# Changing a nanobody's interface with an ArsR-type protein

The target was an HTH arsR-type domain-containing protein from the Terrabacteria group, or possibly one domain of it.

Target sequence: MPHDHLRVLAHPLRLRILSLLTGTAMSAAEAARELGETQANTSYHIRRLHDAGLLQVAEEIQIRGGRAKRYRHHPDSGRRLTSRKPGEEQLLTKAIATELLRRAAERARDRPASLTDAELWVAPELWARTLKQATTLSEELHAAAQPPRTPGTIRVSASVALFELTAEDRR

Starting nanobody, numbered sequentially rather than by an antibody scheme: QLQLVESGGGLVQAGGSMRLSCAASGSISKYAMGWHRQAPGKQRELVAAISDYGTDYDDSVKGRFTISRDNTKNTVYLQMNSLKVEDTAVYYCARYGRGIIIYKYWGQGTQVTVSS

A model of the two together, with the target as the first chain:
């Protein structure tokens, strides 16, 4: 039975690998070079993602010494991203925050950006619409992703984390 | 914006059958689709899911329920056989996100009531 797929995603390097492989297929060696990571470490995380159904083998290529698999973000990954265990969403949020901090150090100077932070009380109907709009934005970005350094593209950072808070009394 | 509309719910006797339909306002062919249900006082739970890569069923419905879809009609079905009183719930259609997108698009739900 599929379990704990959200926990597999809750790791900064695995988030980087998934982002990279959204717009292109790569081998572990290719992904390691692109990310500045060791091939061994990258291979380990690719295996974890593949076993969880978040990556698929998209092609095989001939290399010196045999054949290598190229991986891409699995089209079915959305079905796999369900959590029923307390704490898994918090782990994912921590991983997203860690990755956002890493990318913020690489923010381009004097380029348009949008940053916001808020803890708010809003009507549920507005909140439902807000979640749908954020999902549409995210789907557009993922669908349009291209291989690194494709002419006419820019490298961007996007993190979206919208969630309801408990209404607990904090007195 | 994607809309999902469920139909086919109602009252049925235990042991009976019922088919739910979910019509989508846009293409579903590249997405996983699913049925979830929520009984009174309980959390919404997965019933069945379908994609180009296979199907999944909750253990409580295996062998009794079948998920299917017609991509040309942008419609997902749930055939429910050998219904039990425990199957009583509001049934919701969902389209799952692609990529690292945890949000699901939901329909408004259709009530299924199984009487003894």
């Amino acid at each position: 039975m599929p379990h704990d797929h959200l926990r597999v995603l809750a790791h900064p390097l695995r988030l980087r690998i998934l982002s990279l492989l959204t717009g292109t297929a790569m081998s572990a060696a290719e992904a390691a070079r692109e990310l500045g990571e060791t091939q061994a470490n990258t291979s380990y995380h690719i295996r974890r993602l593949h076993d969880a159904g978040l990556l698929q083998v998209a092609e095989e290529i001939q290399i010196r010494g045999g054949r290598a698999k190229r991986y891409r973000h699995h089209p079915d990954s959305g079905r796999r991203l369900t959590s029923r265990k307390p704490g898994e969403e918090q782990l994912l949020t921590k991983a997203i925050a860690t990755e956002l901090l890493r990318r913020a150090a690489e923010r381009a100077r004097d380029r348009p950006a949008s940053l916001t932070d808020a803890e708010l009380w809003v009507a549920p109907e507005l909140w439902a619409r807000t979640l749908k709009q954020a999902t549409t934005l995210s789907e557009e970005l993922h669908a349009a992703a291209q291989p690194p350094r494709t002419p006419g593209t820019i490298r961007v950072s996007a993190s979206v984390a919208l969630f309801e808070l408990t209404a607990e009394d904090r007195r | 914006q994607l809309q999902l509309v469920e139909s086919g719910g109602g009252l049925v006797q235990a042991g009976g059958s019922m088919r739910l339909s979910c019509a989508a306002s846009g293409s579903i062919s590249k997405y996983a689709m699913g049925w979830h249900r929520q009984a009174p006082g309980k959390q919404r739970e997965l019933v069945a899911a379908i994609s180009d890569y296979g199907t999944d069923y909750d253990d409580s419905v295996k062998g009794r329920f079948t998920i299917s879809r017609d991509n040309t009609k942008n419609t997902v079905y749930l055939q429910m056989n050998s219904l039990k009183v425990e199957d009583t719930a509001v049934y919701y259609c969902a389209r799952y996100g692609r990529g690292i997108i945890i949000y699901k698009y939901w329909g408004q739900g259709t009530q299924v009531t199984v009487s003894s």

Every structure and effect on binding described here is a computed prediction, plausible perhaps, but not measured.

1. Y96R, in the nanobody's CDR3, was predicted to be strongly deleterious. In the parent, the tyrosine lay against the target's G78 and R79. The variant could not be placed reliably, so its contacts are unknown. One possible reason for the loss is that it traded a flat aromatic surface for a positive charge beside a target arginine.

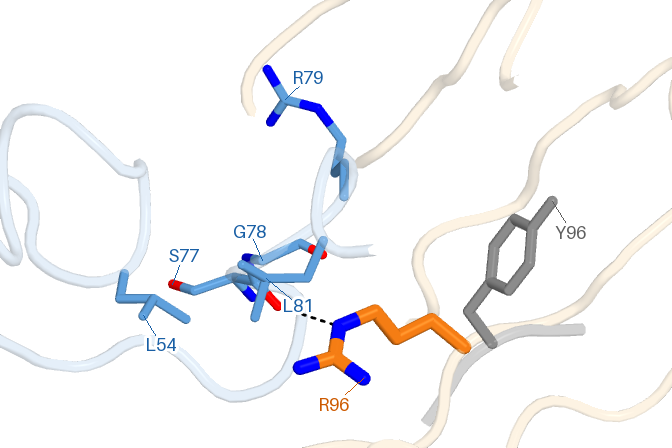
Y96R, with the old side chain in gray, the new one in orange and target residues L54, S77, G78, R79 and L81 in blue. These views use one predicted model apiece and draw its polar contacts as dashes; the discussion ignores those that don't recur across predictions.

2. A32S, in CDR1, gave a predicted loss. The alanine's methyl group had also rested on target R79, and with serine no dependable binding arrangement emerged. A hydroxyl is a small addition, but burying one without a hydrogen-bond partner is costly, which may have been the problem here.

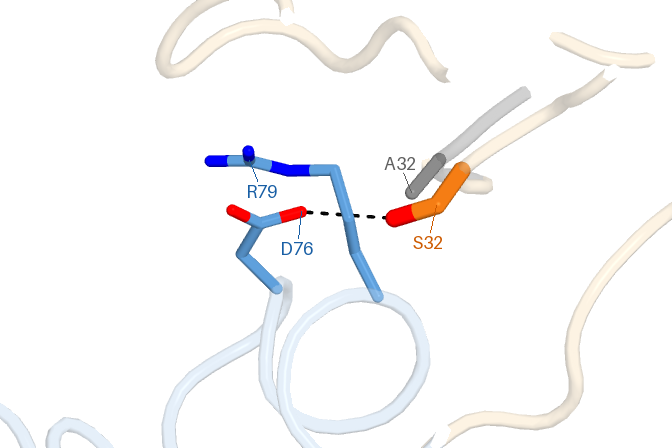
A32S beside target residues D76 and R79.

3. K30T, also in CDR1, was predicted to be neutral. The lysine only grazed target P75, and the shorter threonine made no consistent contact. This position seemed to lie at the fringe of the interface, where neither length nor charge counted for much. The starting design remained the parent.

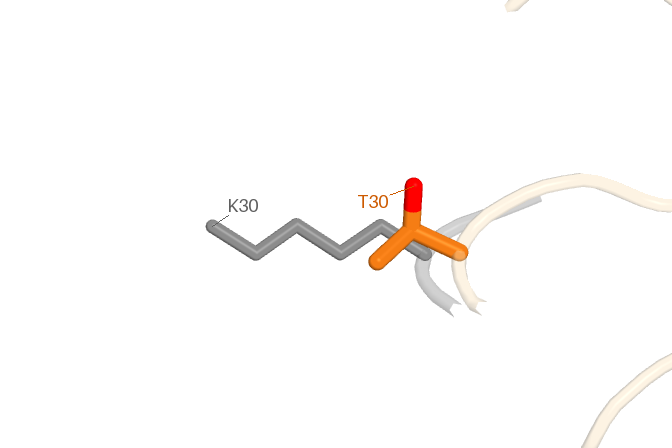
K30T, with no target residue near enough to be drawn.

4. I100E, in CDR3, left predicted binding about the same and was not kept. The isoleucine had leaned on the target's helical residues L9 and L18. Glutamate instead lay against target H73 and H142, with a backbone hydrogen bond to H73 and a hydrogen bond to H142. Nearby, the backbone pairing with target G78 moved from the nanobody's G97 to G99. The new polar contacts may have roughly repaid the lost hydrophobic ones.

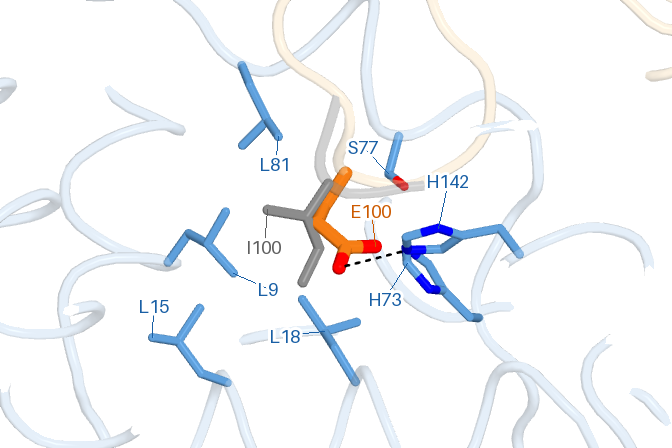
I100E among target residues L9, L15, L18, H73, S77, L81 and H142.

5. I102M, further along CDR3, brought a predicted gain. Isoleucine had only brushed the target's L6, L81 and L92, whereas methionine settled against L6 and L81. Its longer, unbranched side chain probably reached this leucine-rich surface more easily. Although the nanobody's Y96 lost contact with target G78, this variant became the parent.

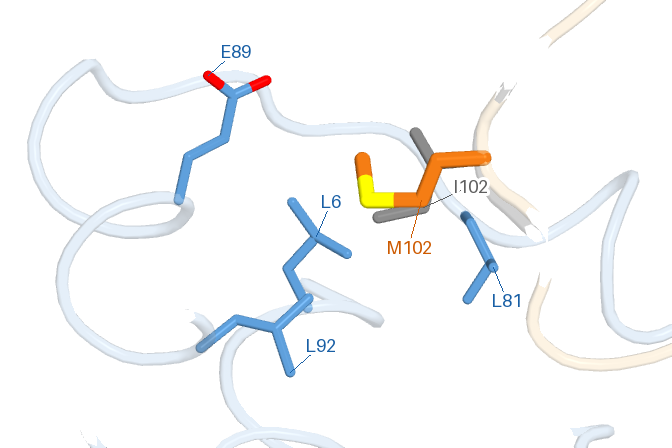
I102M with target residues L6, L81, E89 and L92.

6. G99Y, in CDR3, was predicted to be beneficial. Glycine had offered only backbone hydrogen bonds, to target S77 and G78. Tyrosine paired its backbone with those of P75 and G78, and made contact with T22, H73, H74, P75 and H142. The nanobody's I101 also gained target H142, while I100 let go of target L18. The ring apparently filled vacant space without sacrificing backbone pairing, and the change was carried forward with I102M.

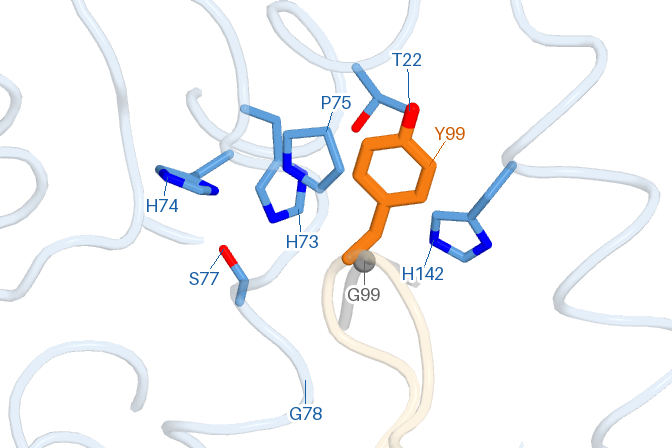
G99Y with target residues T22, H73, H74, P75, S77, G78 and H142.

7. I101L, in CDR3, produced a predicted loss. Isoleucine had covered S138, E139 and H142 along a target helix, and leucine kept only S138 and E139. The salt bridge from the nanobody's R95 to target E139 also disappeared, though Y99 and I100 gained backbone hydrogen bonds to target S77. Moving the side chain's branch outward by a carbon may have disturbed how the loop sat on this helix.

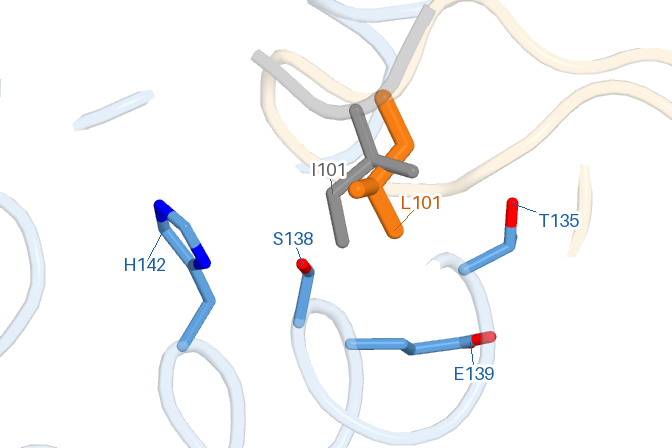
I101L against target residues T135, S138, E139 and H142.

8. Y105S, at the end of CDR3, was predicted to be deleterious. In the parent the tyrosine touched target K132, but serine found no lasting partner. The R95 salt bridge to target E139 was again lost, and the nanobody's I101 exchanged target H142 for T135. The large side chain may therefore have helped position its neighbors as well as supplying its own contact.

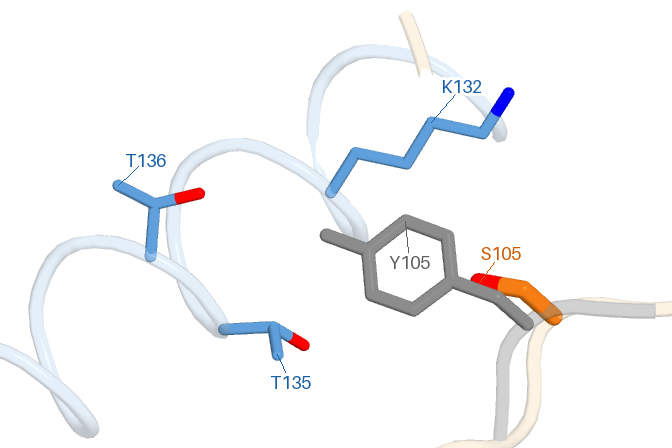
Y105S near target residues K132, T135 and T136.

9. D56L, in CDR2, led to a large predicted loss. The aspartate had formed a salt bridge with target R79, which the similarly shaped but uncharged leucine cannot do. The nanobody was modelled in a different orientation, with L56 against target A128, R129 and K132. That shift suggests the charge pair helped fix where the nanobody sat.

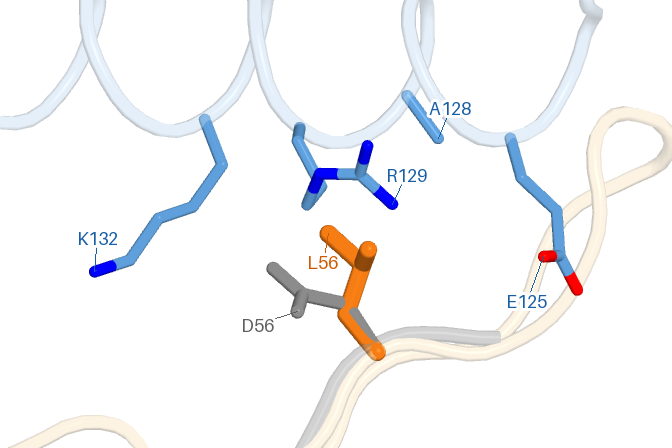
D56L, with the old binder laid onto the new pose, near target residues E125, A128, R129 and K132.

10. With I100F came a predicted gain. In the current parent, this CDR3 isoleucine touched target L9, H73 and L81. Phenylalanine gave up H73, kept L9 and L81, and extended to L15, L92 and I96, while the nanobody's Y105 picked up target T135. The larger ring seemed to fill this hydrophobic cluster more completely. It joined G99Y and I102M in the parent.

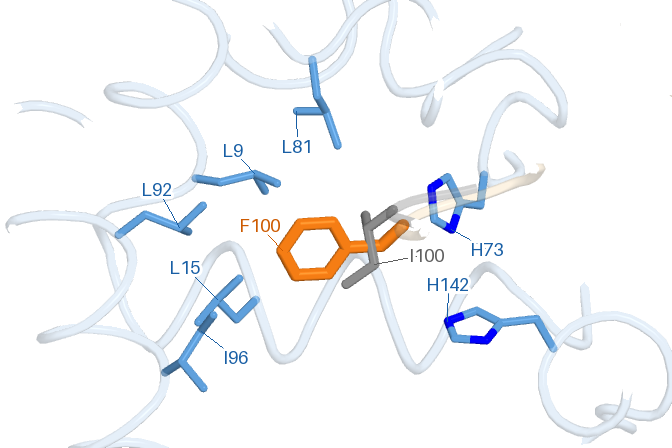
I100F among target residues L9, L15, H73, L81, L92, I96 and H142.

11. Y96R, tried again on the new parent, was predicted to be deleterious. Tyrosine's packing against target R79 gave way to a hydrogen bond with that residue's backbone. The nanobody's Y31 and S51 gained hydrogen bonds to target E139 and R79, respectively, but Y53 lost target P75 and Y99 lost T22 and H74. The setback was smaller than in trial 1, perhaps because the remodelled CDR3 held the nanobody in place.

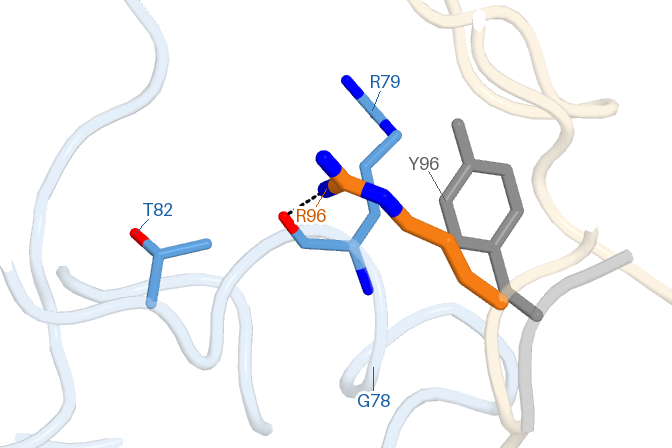
Y96R beside target residues G78, R79 and T82.

12. Y53I, in CDR2, resulted in a predicted loss. Tyrosine had spanned H74 and P75 in a target loop, while isoleucine reached only H74. New contacts from the nanobody's A32 to target D76 and from Y99 to target S77 did not compensate. Aromatic rings often stack well on proline, and that may be what isoleucine could not replace.

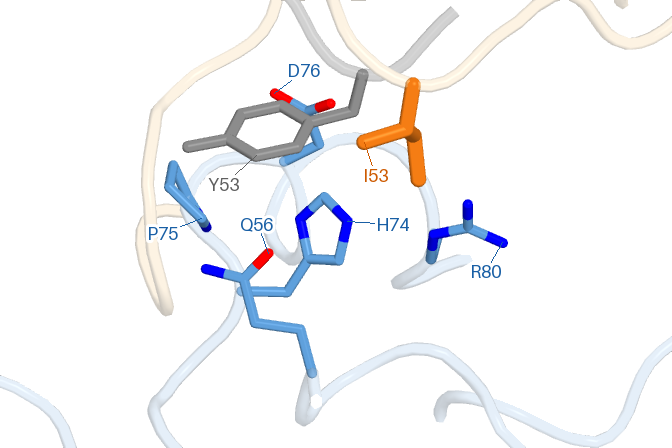
Y53I with target residues Q56, H74, P75, D76 and R80.

13. M102F, back in CDR3, was predicted to be deleterious. Phenylalanine touched target L6 and L81 just as methionine had, so the contacts do not explain the result. Possibly a rigid ring fitted between these leucines less comfortably than a flexible chain.

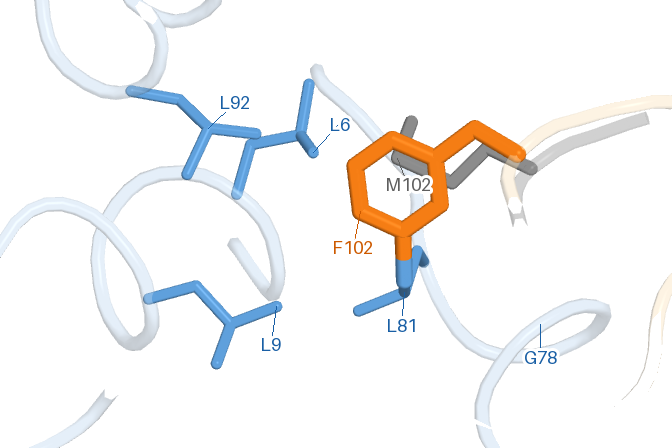
M102F among target residues L6, L9, G78, L81 and L92.

14. R98W, in CDR3, came out neutral in the prediction. Arginine had only skimmed target P75, G78, E139 and A143, and tryptophan made fuller contact with all but G78. The added packing brought no evident benefit, for reasons the contacts leave open, and the parent kept its arginine.

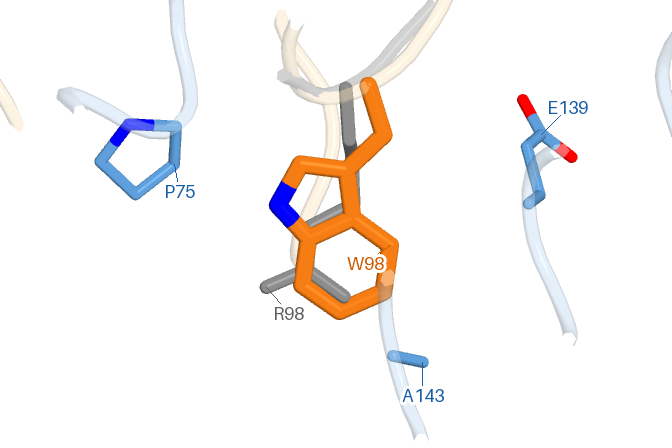
R98W near target residues P75, E139 and A143.

15. I101V was predicted to be neutral and was not adopted. Valine retained this CDR3 position's contacts with target S138, E139 and H142, and added T135. The nanobody's Q1 and R98 also gained hydrogen bonds to target K132 and E139, respectively. Unlike leucine, valine branches next to the backbone as isoleucine does, which may be why it preserved both the H142 contact and the R95 salt bridge.

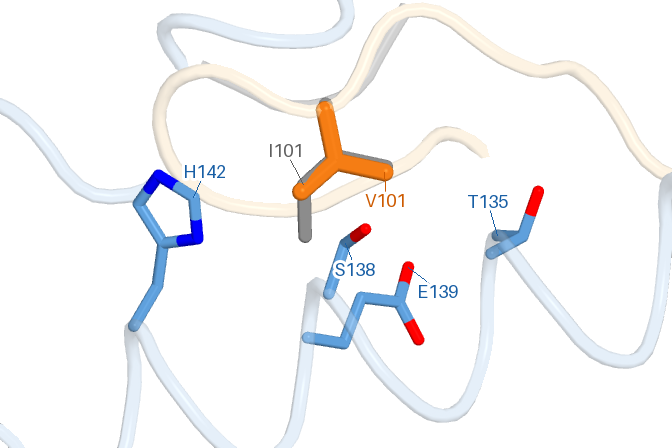
I101V against target residues T135, S138, E139 and H142.

16. For S51R, in CDR2, the prediction was a loss. Serine had hydrogen-bonded to target D76. Arginine touched that aspartate but formed no salt bridge despite its opposite charge, and the nanobody's Y53 lost target P75. The long side chain was probably a poor fit for a partner already within serine's reach.

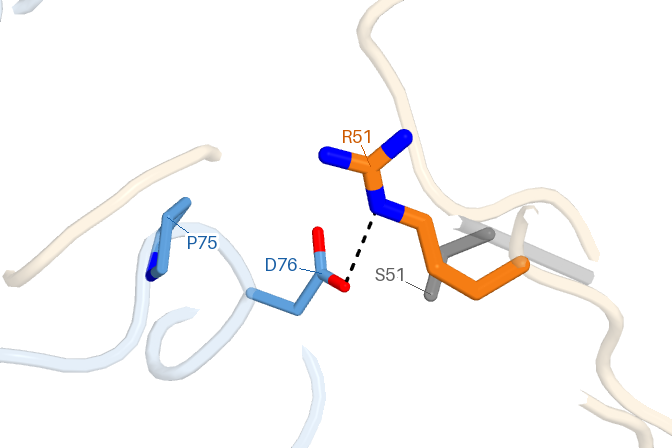
S51R beside target residues P75 and D76.

17. M102Y, in CDR3, was predicted to be deleterious. Tyrosine kept the contacts with target L6 and L81 and added a hydrogen bond to E89. Elsewhere, the nanobody's Y53 gained target D76, but I101 lost target H142. Together with M102F, this suggested that the site accommodated a ring poorly, even one with an extra polar partner.

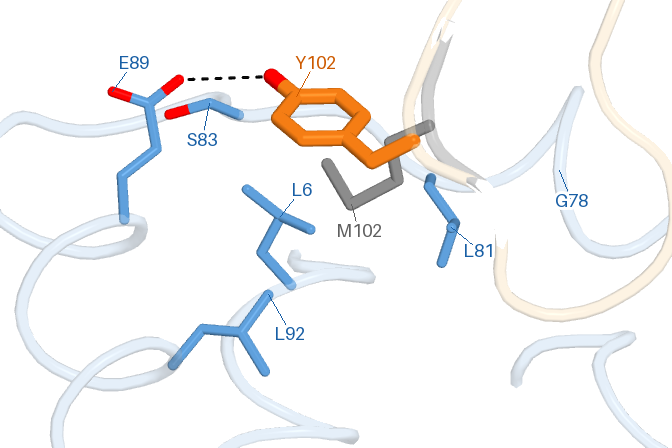
M102Y with target residues L6, G78, L81, S83, E89 and L92.

The best design was the parent established in trial 10, carrying G99Y/I100F/I102M. These changes, all in CDR3, added up to a large predicted gain over the start, although confidence in the modelled interface was only moderate.

Final sequence: QLQLVESGGGLVQAGGSMRLSCAASGSISKYAMGWHRQAPGKQRELVAAISDYGTDYDDSVKGRFTISRDNTKNTVYLQMNSLKVEDTAVYYCARYGRYFIMYKYWGQGTQVTVSS

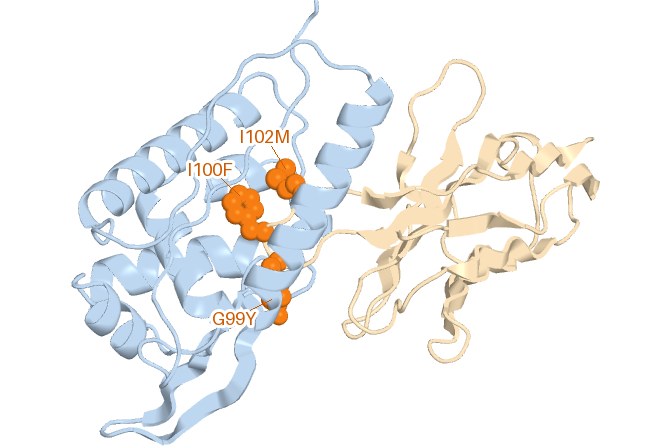
The final complex, with the target in pale blue, the nanobody in pale orange and the side chains changed by G99Y/I100F/I102M as orange spheres.

Against this target, the predictions favor a CDR3 with well-fitted, largely hydrophobic side chains. They prefer tyrosine at 99, lying among target T22, H73 to P75 and H142 while its backbone pairs with the target loop. Phenylalanine at 100 suits the cluster of target L9, L15, L81, L92 and I96, and flexible methionine at 102 suits L6 and L81. Along the target helix from L131 to H142, they favor isoleucine or valine at 101 and tyrosine at 105. The nanobody's Y103 and R95 also engage that helix, although neither was changed directly.

On the target loop from H74 to R79, the predictions favor what the nanobody already had: aspartate at 56 to pair with R79, alanine at 32 and tyrosine at 96 to lie against it, serine at 51 to bond with D76, and tyrosine at 53 to cover H74 and P75. They argue most strongly against replacing the charge at 56 with leucine or putting arginine at 96, and also against arginine at 51, isoleucine at 53, serine at 32 or 105, leucine at 101 and an aromatic ring at 102. Added bulk is expected to help only where the target has suitable room for it.